# Reading a nanobody interface, one mutation at a time

One tryptophan stands out at this site: a broad aromatic surface on a β-strand, with an arginine, several valines and an isoleucine among the residues around it. What should a binder put against it? The target is a DUF5666 domain-containing protein from Deinococcus, and the binder is a nanobody. Structures and outcomes alike are computed, not measured: each verdict on binding rests on how favorably a structure prediction model judged the interface.

Target sequence: MLCAALLALSPVAQASTPQPITLKLLREGVLLSGTLKLSRSDELLGVWSSAGRARLMRCEPRCKVVSSLPVPGTLTVGPDARARVVLGGTFKVGQRVGLVFRLKNSQILSVQAVVTR

Starting binder sequence: QVQLQESGGGLVQPGGSLRLSCAASGSTSSIVLTGWYRQAPGKQREQVATIFNNGDTDYADSVKGRFTISRDNAKNTVYLQMNSLKPEDTAVYYCNARWFKNPSNFANSWGQGTQVTVSS

This is the structural model for those sequences.
Amino acid sequence: MLCAALLALSPVAQASTPQPITLKLLREGVLLSGTLKLSRSDELLGVWSSAGRARLMRCEPRCKVVSSLPVPGTLTVGPDARARVVLGGTFKVGQRVGLVFRLKNSQILSVQAVVTR
Amino acid sequence: QVQLQESGGGLVQPGGSLRLSCAASGSTSSIVLTGWYRQAPGKQREQVATIFNNGDTDYADSVKGRFTISRDNAKNTVYLQMNSLKPEDTAVYYCNARWFKNPSNFANSWGQGTQVTVSS
Repeated sequence: MLCAALLALSPVAQASTPQPITLKLLREGVLLSGTLKLSRSDELLGVWSSAGRARLMRCEPRCKVVSSLPVPGTLTVGPDARARVVLGGTFKVGQRVGLVFRLKNSQILSVQAVVTR
Repeated sequence: QVQLQESGGGLVQPGGSLRLSCAASGSTSSIVLTGWYRQAPGKQREQVATIFNNGDTDYADSVKGRFTISRDNAKNTVYLQMNSLKPEDTAVYYCNARWFKNPSNFANSWGQGTQVTVSS
């Protein structure tokens, strides 16, 4: 039962999801939707599921795959956001998916997300 | 299940080197990351180094440039090479793995710890 808690175990920045992350179903994967909040600015370096590492994208307005996403206190991802996180694979609505977030200067964040339409 | 066994700790003089090993067994293909933590007497456990299953690594600032984490996938073993050791590196070192029990759930496994003592 490893904690996905807001409370840091060290002096590093705290990371949280103020609302549960959801995964919007796509034809060949899912798109993360939600907000990552940090006590100070940081950088998202990766997201993993059991199926592998997600693609990180920045859209302005065209989308490009990037190696990291800046988190200037908060980062919002989703279908209408400039930042997107896409996991490949086969998913179904209602499925719970474990996710591991790697941040540059913060503790690793682990959460569960639900697949939605 | 993932089980971890550490080895390689010991007594070393300041400036010396040690290599810690963390051998994993069980459902090793489900591991996302393996890391080293340390705890000195009277202090909280702190992260030292982490290696992700894609090969990316993270280090605590206090060990950058002196410690190197690496992995041998054939042996299911993660190493911590510790160079230029200082008395403040004295601690029990623990190996940790975070792994997926299934697509929805993950777990952590911890080793029993190995003592590292840096003293004259």

Numbering runs sequentially along each chain, so it differs from antibody schemes. The tryptophan is target W48. In the starting design, binder V32 (CDR1) and F52 (CDR2) pack on it, and N53 hydrogen-bonds to it. D56 and D58 (CDR2) form salt bridges with target R102. CDR3 runs along target R96, G98, S110 and Q112. Each design below is compared with the best design so far.

## 1. V32L

Is the V32L variant worth pursuing for binding?

Prediction: No, it binds far worse, and the start stays the best design so far. V32, in CDR1, packs on target W48 and V100. L32 keeps only V100, and N53 loses its hydrogen bond to W48. Leucine is just slightly larger than valine, but the extra bulk may be poorly tolerated here.

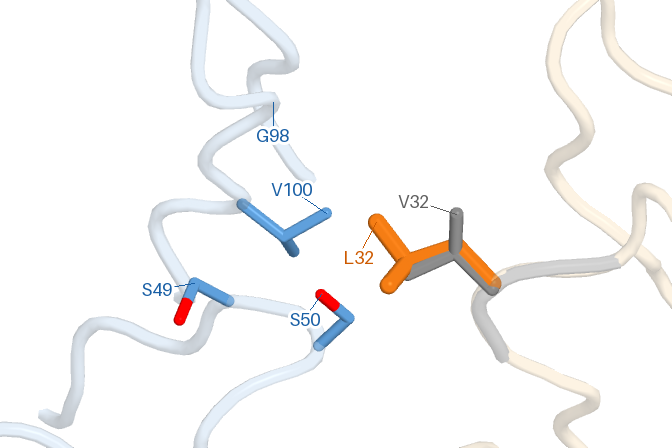
V32L on the new pose with the old binder overlaid: old side chain gray, new one orange, and target S49, S50, G98 and V100 blue. Each close-up shows one of several predicted models, with close polar atoms joined by dashes; the discussion ignores those that don't recur across predictions.

## 2. T50D + N54Q + R98W

True or false: compared with the best design so far, T50D + N54Q + R98W changes binding to the target very little.

Prediction: False; binding deteriorates greatly, and the start is kept. In CDR2, T50 only grazes target I108 and N54 packs on R53; in CDR3, R98 hydrogen-bonds to S110. The variant has no reliable modelled pose, so its new contacts can't be read, nor can blame be divided among the three mutations.

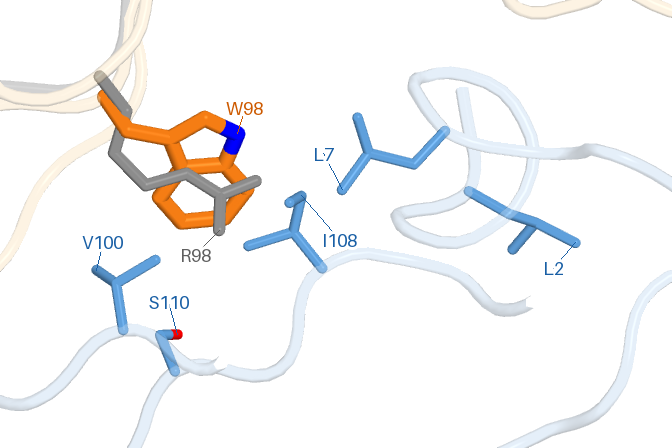
R98W, with target L2, L7, V100, I108 and S110.

## 3. F52M

I'm planning to introduce F52M. What happens to binding?

Prediction: Binding decreases sharply, so F52 stays. This CDR2 phenylalanine packs on target W48, R102 and I108. M52 still reaches W48 and R102 but not I108, the pose shifts, and D58 loses its salt bridge with R102. Methionine is hydrophobic but lacks an aromatic face, which may matter beside a tryptophan.

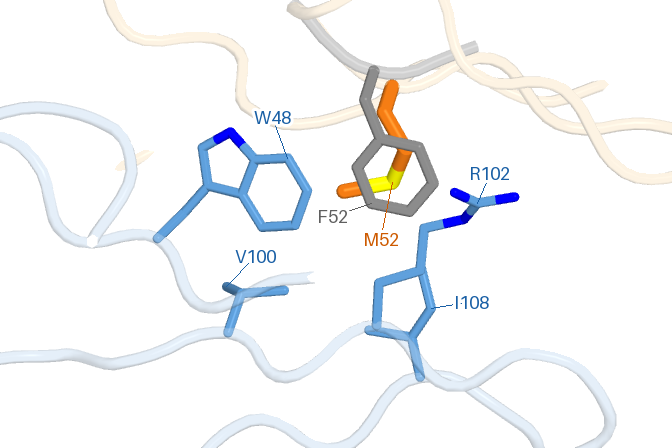
F52M, with target W48, V100, R102 and I108.

## 4. F100Y

Evaluate the effect of F100Y on the affinity of the binder for the target.

Prediction: Affinity decreases, and F100 is retained. In CDR3, F100 packs on target S49, S50 and G98. Y100 keeps all three contacts and adds hydrogen bonds to the backbone of W48 and G98. On paper that looks like a gain, so the contacts don't explain the loss.

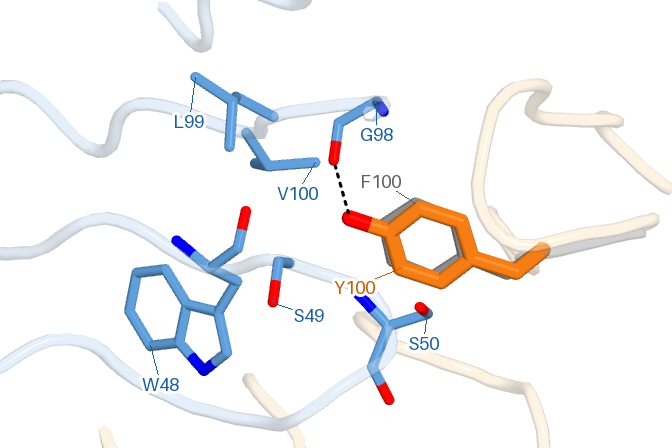
F100Y, with target W48, S49, S50, G98, L99 and V100.

## 5. D56Y

Explain what D56Y does to the binding of the binder.

Prediction: It impairs binding severely, and D56 stays. This CDR2 aspartate packs on target R102 and forms a salt bridge with it. With Y56 the model finds no dependable pose. Tyrosine is much bulkier as well as uncharged, and its size may be the difficulty.

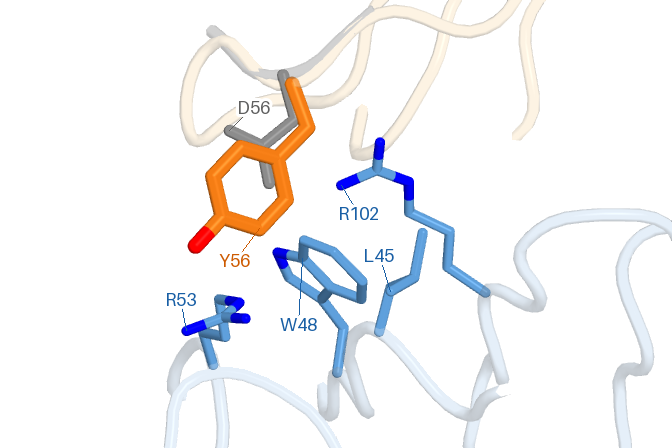
D56Y laid onto the earlier design's pose, with target L45, W48, R53 and R102.

## 6. S104D

Could S104D cost the binder some of its grip on the target?

Prediction: Yes, the grip loosens, and S104 is kept. In CDR3, the S104 side chain hydrogen-bonds to the backbone of target R96 and packs on that residue, while its own backbone hydrogen-bonds to Q112. D104 loses only the first of these. A negative charge beside an arginine might be expected to help, so the cause remains unclear.

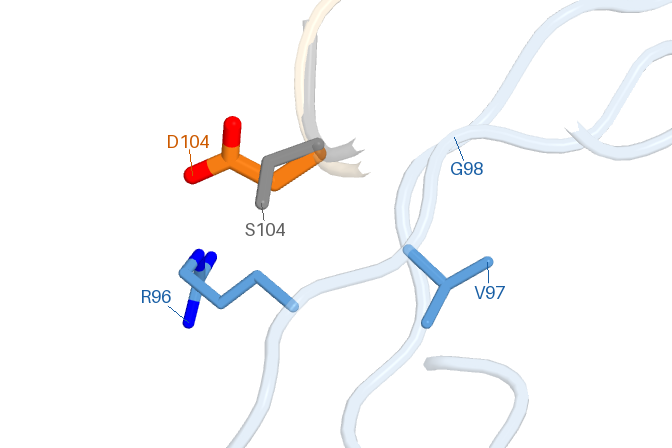
S104D, with target R96, V97 and G98.

## 7. N54V + F100Q + N108W

Is the N54V + F100Q + N108W variant worth pursuing for binding?

Prediction: No, it binds far worse, and the start is still the best design so far. N54 packs on target R53 and F100 on S49, S50 and G98, while N108, in CDR3, has no steady target contact. No trustworthy pose emerges for the variant. Swapping F100 for polar glutamine may hurt, but the mutations aren't separated.

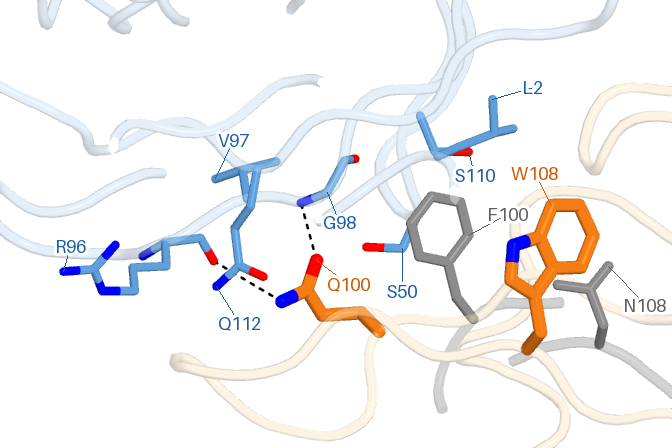
F100Q and N108W, with target L2, S50, R96, V97, G98, S110 and Q112.

## 8. F52N + R98L + N108W

True or false: compared with the best design so far, F52N + R98L + N108W changes binding to the target very little.

Prediction: False; binding deteriorates greatly, and none of the three is carried forward. F52 packs on target W48, R102 and I108, and R98 hydrogen-bonds to S110. The variant's pose is too uncertain to show what replaces them. Asparagine is small and polar, a doubtful substitute beside W48, though its share of the loss is unknown.

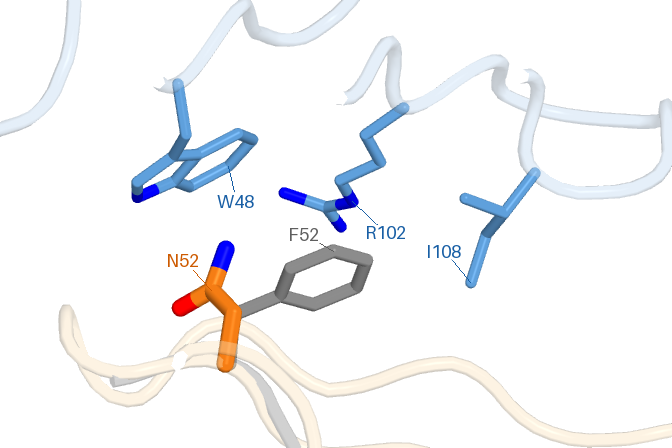
F52N laid onto the earlier design's pose, with target W48, R102 and I108.

## 9. F106S

I'm planning to introduce F106S. What happens to binding?

Prediction: Binding increases, and F106S becomes part of the best design so far. In CDR3, F106 packs on target G98 and S110, whereas S106 makes only slight contact with V100 and S110. Its neighbors gain instead: R98 now packs on V100, and F100 on W48 and V100. The smaller side chain may leave them room.

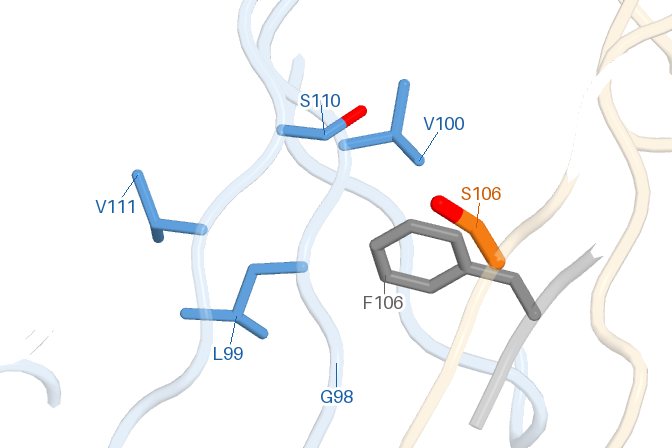
F106S, with target G98, L99, V100, S110 and V111.

## 10. S104A

Evaluate the effect of S104A on the affinity of the binder for the target.

Prediction: No discernible effect on affinity, so S104 stays for now. A104 gives up the side-chain hydrogen bond to the backbone of target R96. It keeps the packing on R96 and the backbone hydrogen bonds to G98 and Q112, which may be enough.

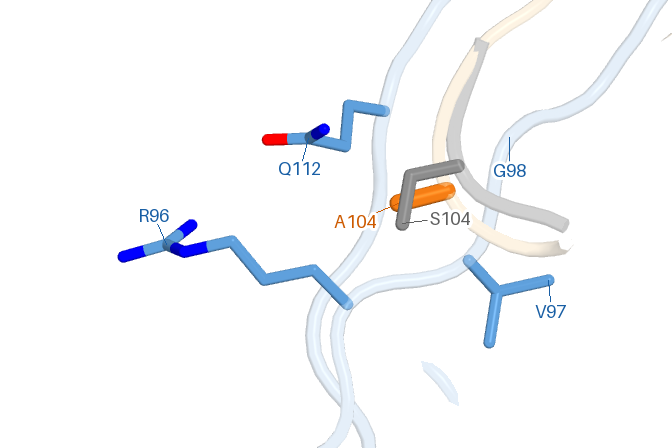
S104A, with target R96, V97, G98 and Q112.

## 11. S104G

Explain what S104G does to the binding of the binder.

Prediction: It impairs binding, and S104 is kept. G104 retains only its backbone hydrogen bond to target Q112, losing R96 and G98. The pose shifts: N53 trades W48 for the backbone of S49 and S50, and D56 loses R102. Glycine has no side chain to pack on R96, a plausible part of the cost.

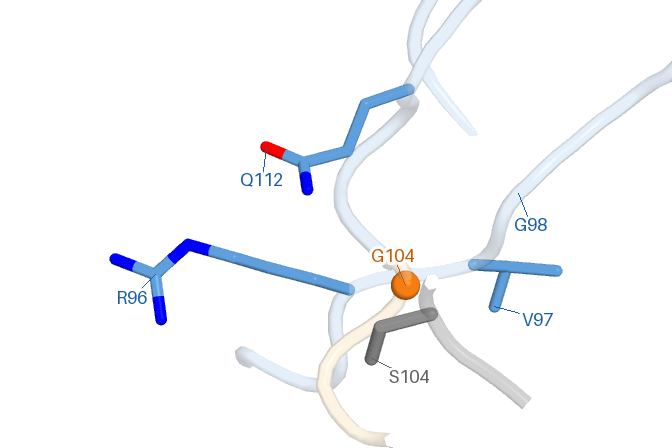
S104G, with target R96, V97, G98 and Q112.

## 12. L33Y + D58K + S104Y

Could L33Y + D58K + S104Y cost the binder some of its grip on the target?

Prediction: Yes, the grip loosens, and all three are dropped. In CDR1, Y33 still packs on target I108, as L33 does. K58 swaps the salt bridge with R102 for a hydrogen bond to the backbone of the target's S106. Y104 gains contacts with Q112, but the pose shifts and R98 loses V100. Lysine's positive charge is a poor match for R102, though no mutation is isolated.

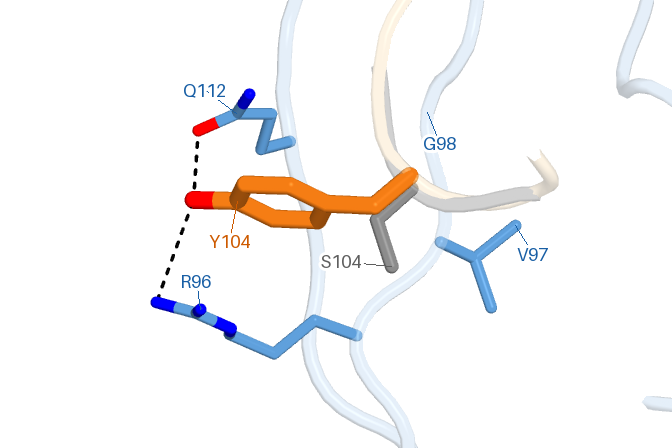
S104Y, with target R96, V97, G98 and Q112.

## 13. F52Y + N96Y + R98P

Is the F52Y + N96Y + R98P variant worth pursuing for binding?

Prediction: No, it binds far worse, and the F106S design remains the best. Y52 keeps target W48 and R102 but loses I108. In CDR3, Y96 newly packs on I108, and P98 packs on V100 and I108 but loses R98's hydrogen bond to S110. The pose shifts, and N53, N54 and D56 lose contacts with W48, R53 and R102. Which mutation drives this is unresolved.

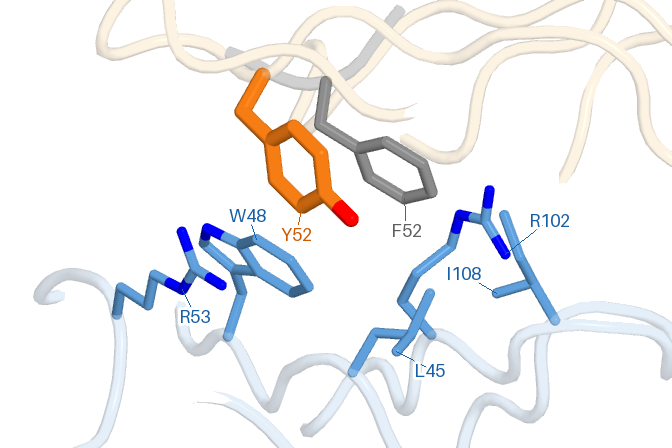
F52Y, with target L45, W48, R53, R102 and I108.

## 14. L33E

True or false: compared with the best design so far, L33E changes binding to the target very little.

Prediction: False; binding deteriorates greatly, and L33 stays. L33 packs on target I108, and with E33 no pose can be relied on. A charged side chain is a poor partner for isoleucine, the likely reason.

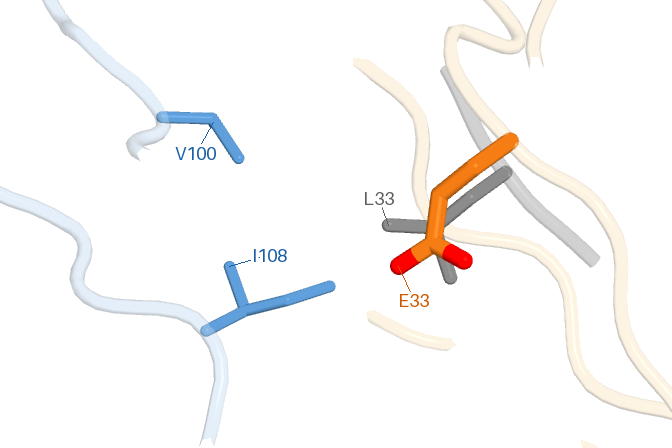
L33E, with target V100 and I108.

## 15. L33V

I'm planning to introduce L33V. What happens to binding?

Prediction: Binding increases, and L33V joins F106S in the best design so far. V33 still packs on target I108. Around it, V32 packs on V100, R98 on I108, and binder S106 hydrogen-bonds to S110. A slightly smaller hydrophobic side chain may let these neighbors settle closer.

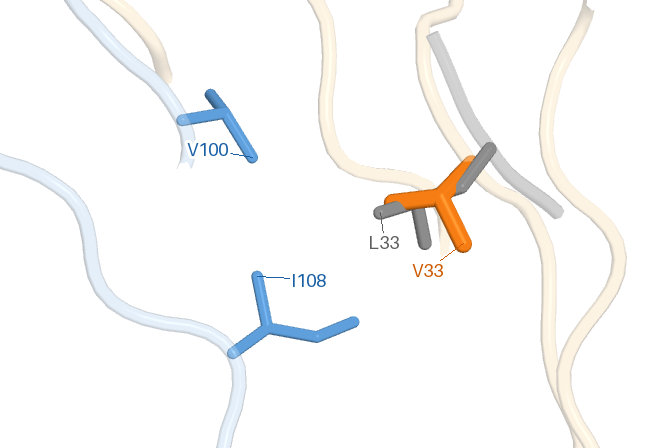
L33V, with target V100 and I108.

## 16. F52W + S104A + S106I

Evaluate the effect of F52W + S104A + S106I on the affinity of the binder for the target.

Prediction: Affinity increases, and all three are carried forward. W52 keeps target W48, R102 and I108 and adds V100. I106 trades a hydrogen bond to S110 for packing on G98, L99 and V100. A104 loses only the side-chain bond to R96. R98 and F100 give up some packing. Added hydrophobic surface may explain the gain; S104A alone was neutral earlier, but F52W and S106I aren't separated.

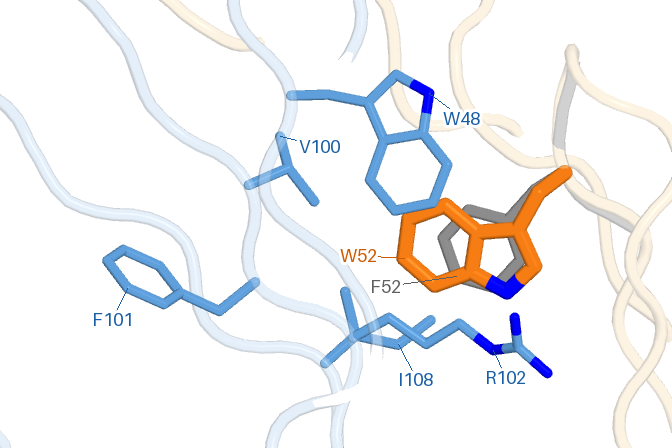
F52W on the new pose with the old binder overlaid, with target W48, V100, F101, R102 and I108.

## 17. D58W

Explain what D58W does to the binding of the binder.

Prediction: It leaves binding about unchanged, so D58 stays. D58 forms a salt bridge with target R102; W58 instead packs on the target's S106. The new packing may offset the lost charge pairing.

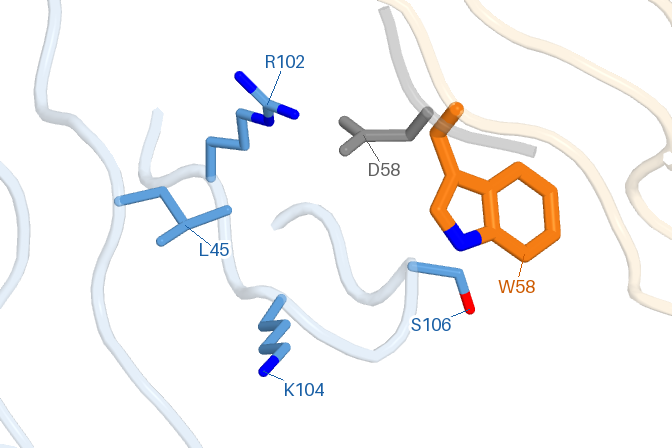
D58W, with target L45, R102, K104 and S106.

## 18. D56M

Could D56M cost the binder some of its grip on the target?

Prediction: No, the grip stays about as before, and D56 is kept. M56 loses the salt bridge with target R102 but still packs on it. That packing may compensate for the missing charge.

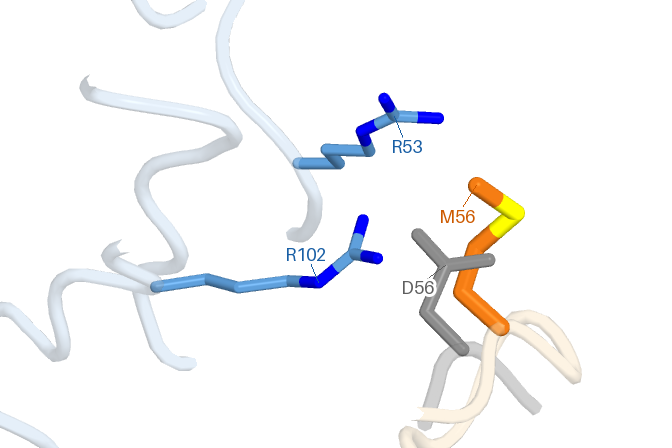
D56M, with target R53 and R102.

## 19. I106L

Is the I106L variant worth pursuing for binding?

Prediction: Not for binding; it's about unchanged, and I106 stays. I106 packs on target G98, L99 and V100, while L106 keeps only V100. The two side chains are equally hydrophobic in broad terms and similar in size, which may be why the swap matters little.

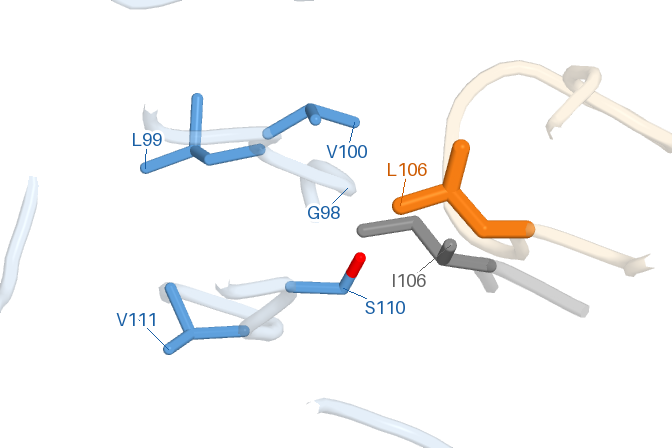
I106L, with target G98, L99, V100, S110 and V111.

## The final design

The overall best is the design from question 16. It carries L33V, F52W, S104A and F106I relative to the start, and is predicted to bind far better.

Final binder sequence: QVQLQESGGGLVQPGGSLRLSCAASGSTSSIVVTGWYRQAPGKQREQVATIWNNGDTDYADSVKGRFTISRDNAKNTVYLQMNSLKPEDTAVYYCNARWFKNPANIANSWGQGTQVTVSS

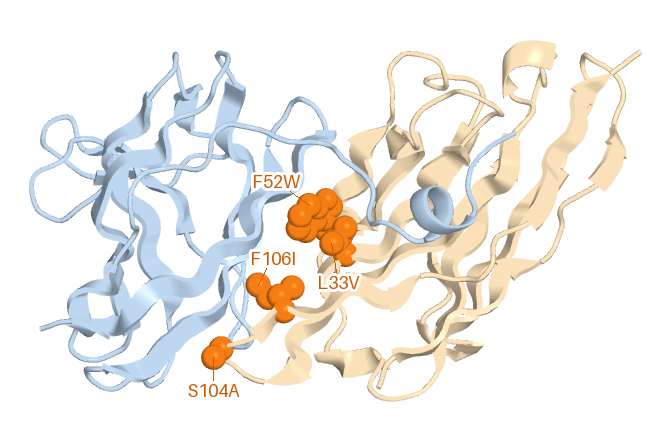
The whole final complex, target pale blue and binder pale orange, with side chains that differ from the start as orange spheres.

## What this target wants from a binder

The predictions favor a hydrophobic core around target W48, V100 and I108. Position 52 wants a large aromatic that reaches both W48 and I108: phenylalanine serves, tryptophan arrives with a gain, and methionine fails. Tyrosine and asparagine fail only in combinations. Positions 32 and 33 favor valine; at 33, glutamate is strongly disfavored.

In CDR3, position 106 does better with serine than phenylalanine, and isoleucine or leucine suits the final design. Position 104 needs a small side chain, but not glycine: serine and alanine are equivalent, while aspartate is worse for unclear reasons. Keep F100, since even tyrosine costs binding. Keep R98 too, more tentatively, because its replacements were tried only alongside other mutations.

Opposite target R102, the salt bridges look individually dispensable: D56M and D58W are neutral. Tyrosine at 56 is not tolerated, and lysine at 58 appears only in a losing combination. Above all, avoid judging by contact lists alone: F100Y adds hydrogen bonds and is still predicted to bind worse.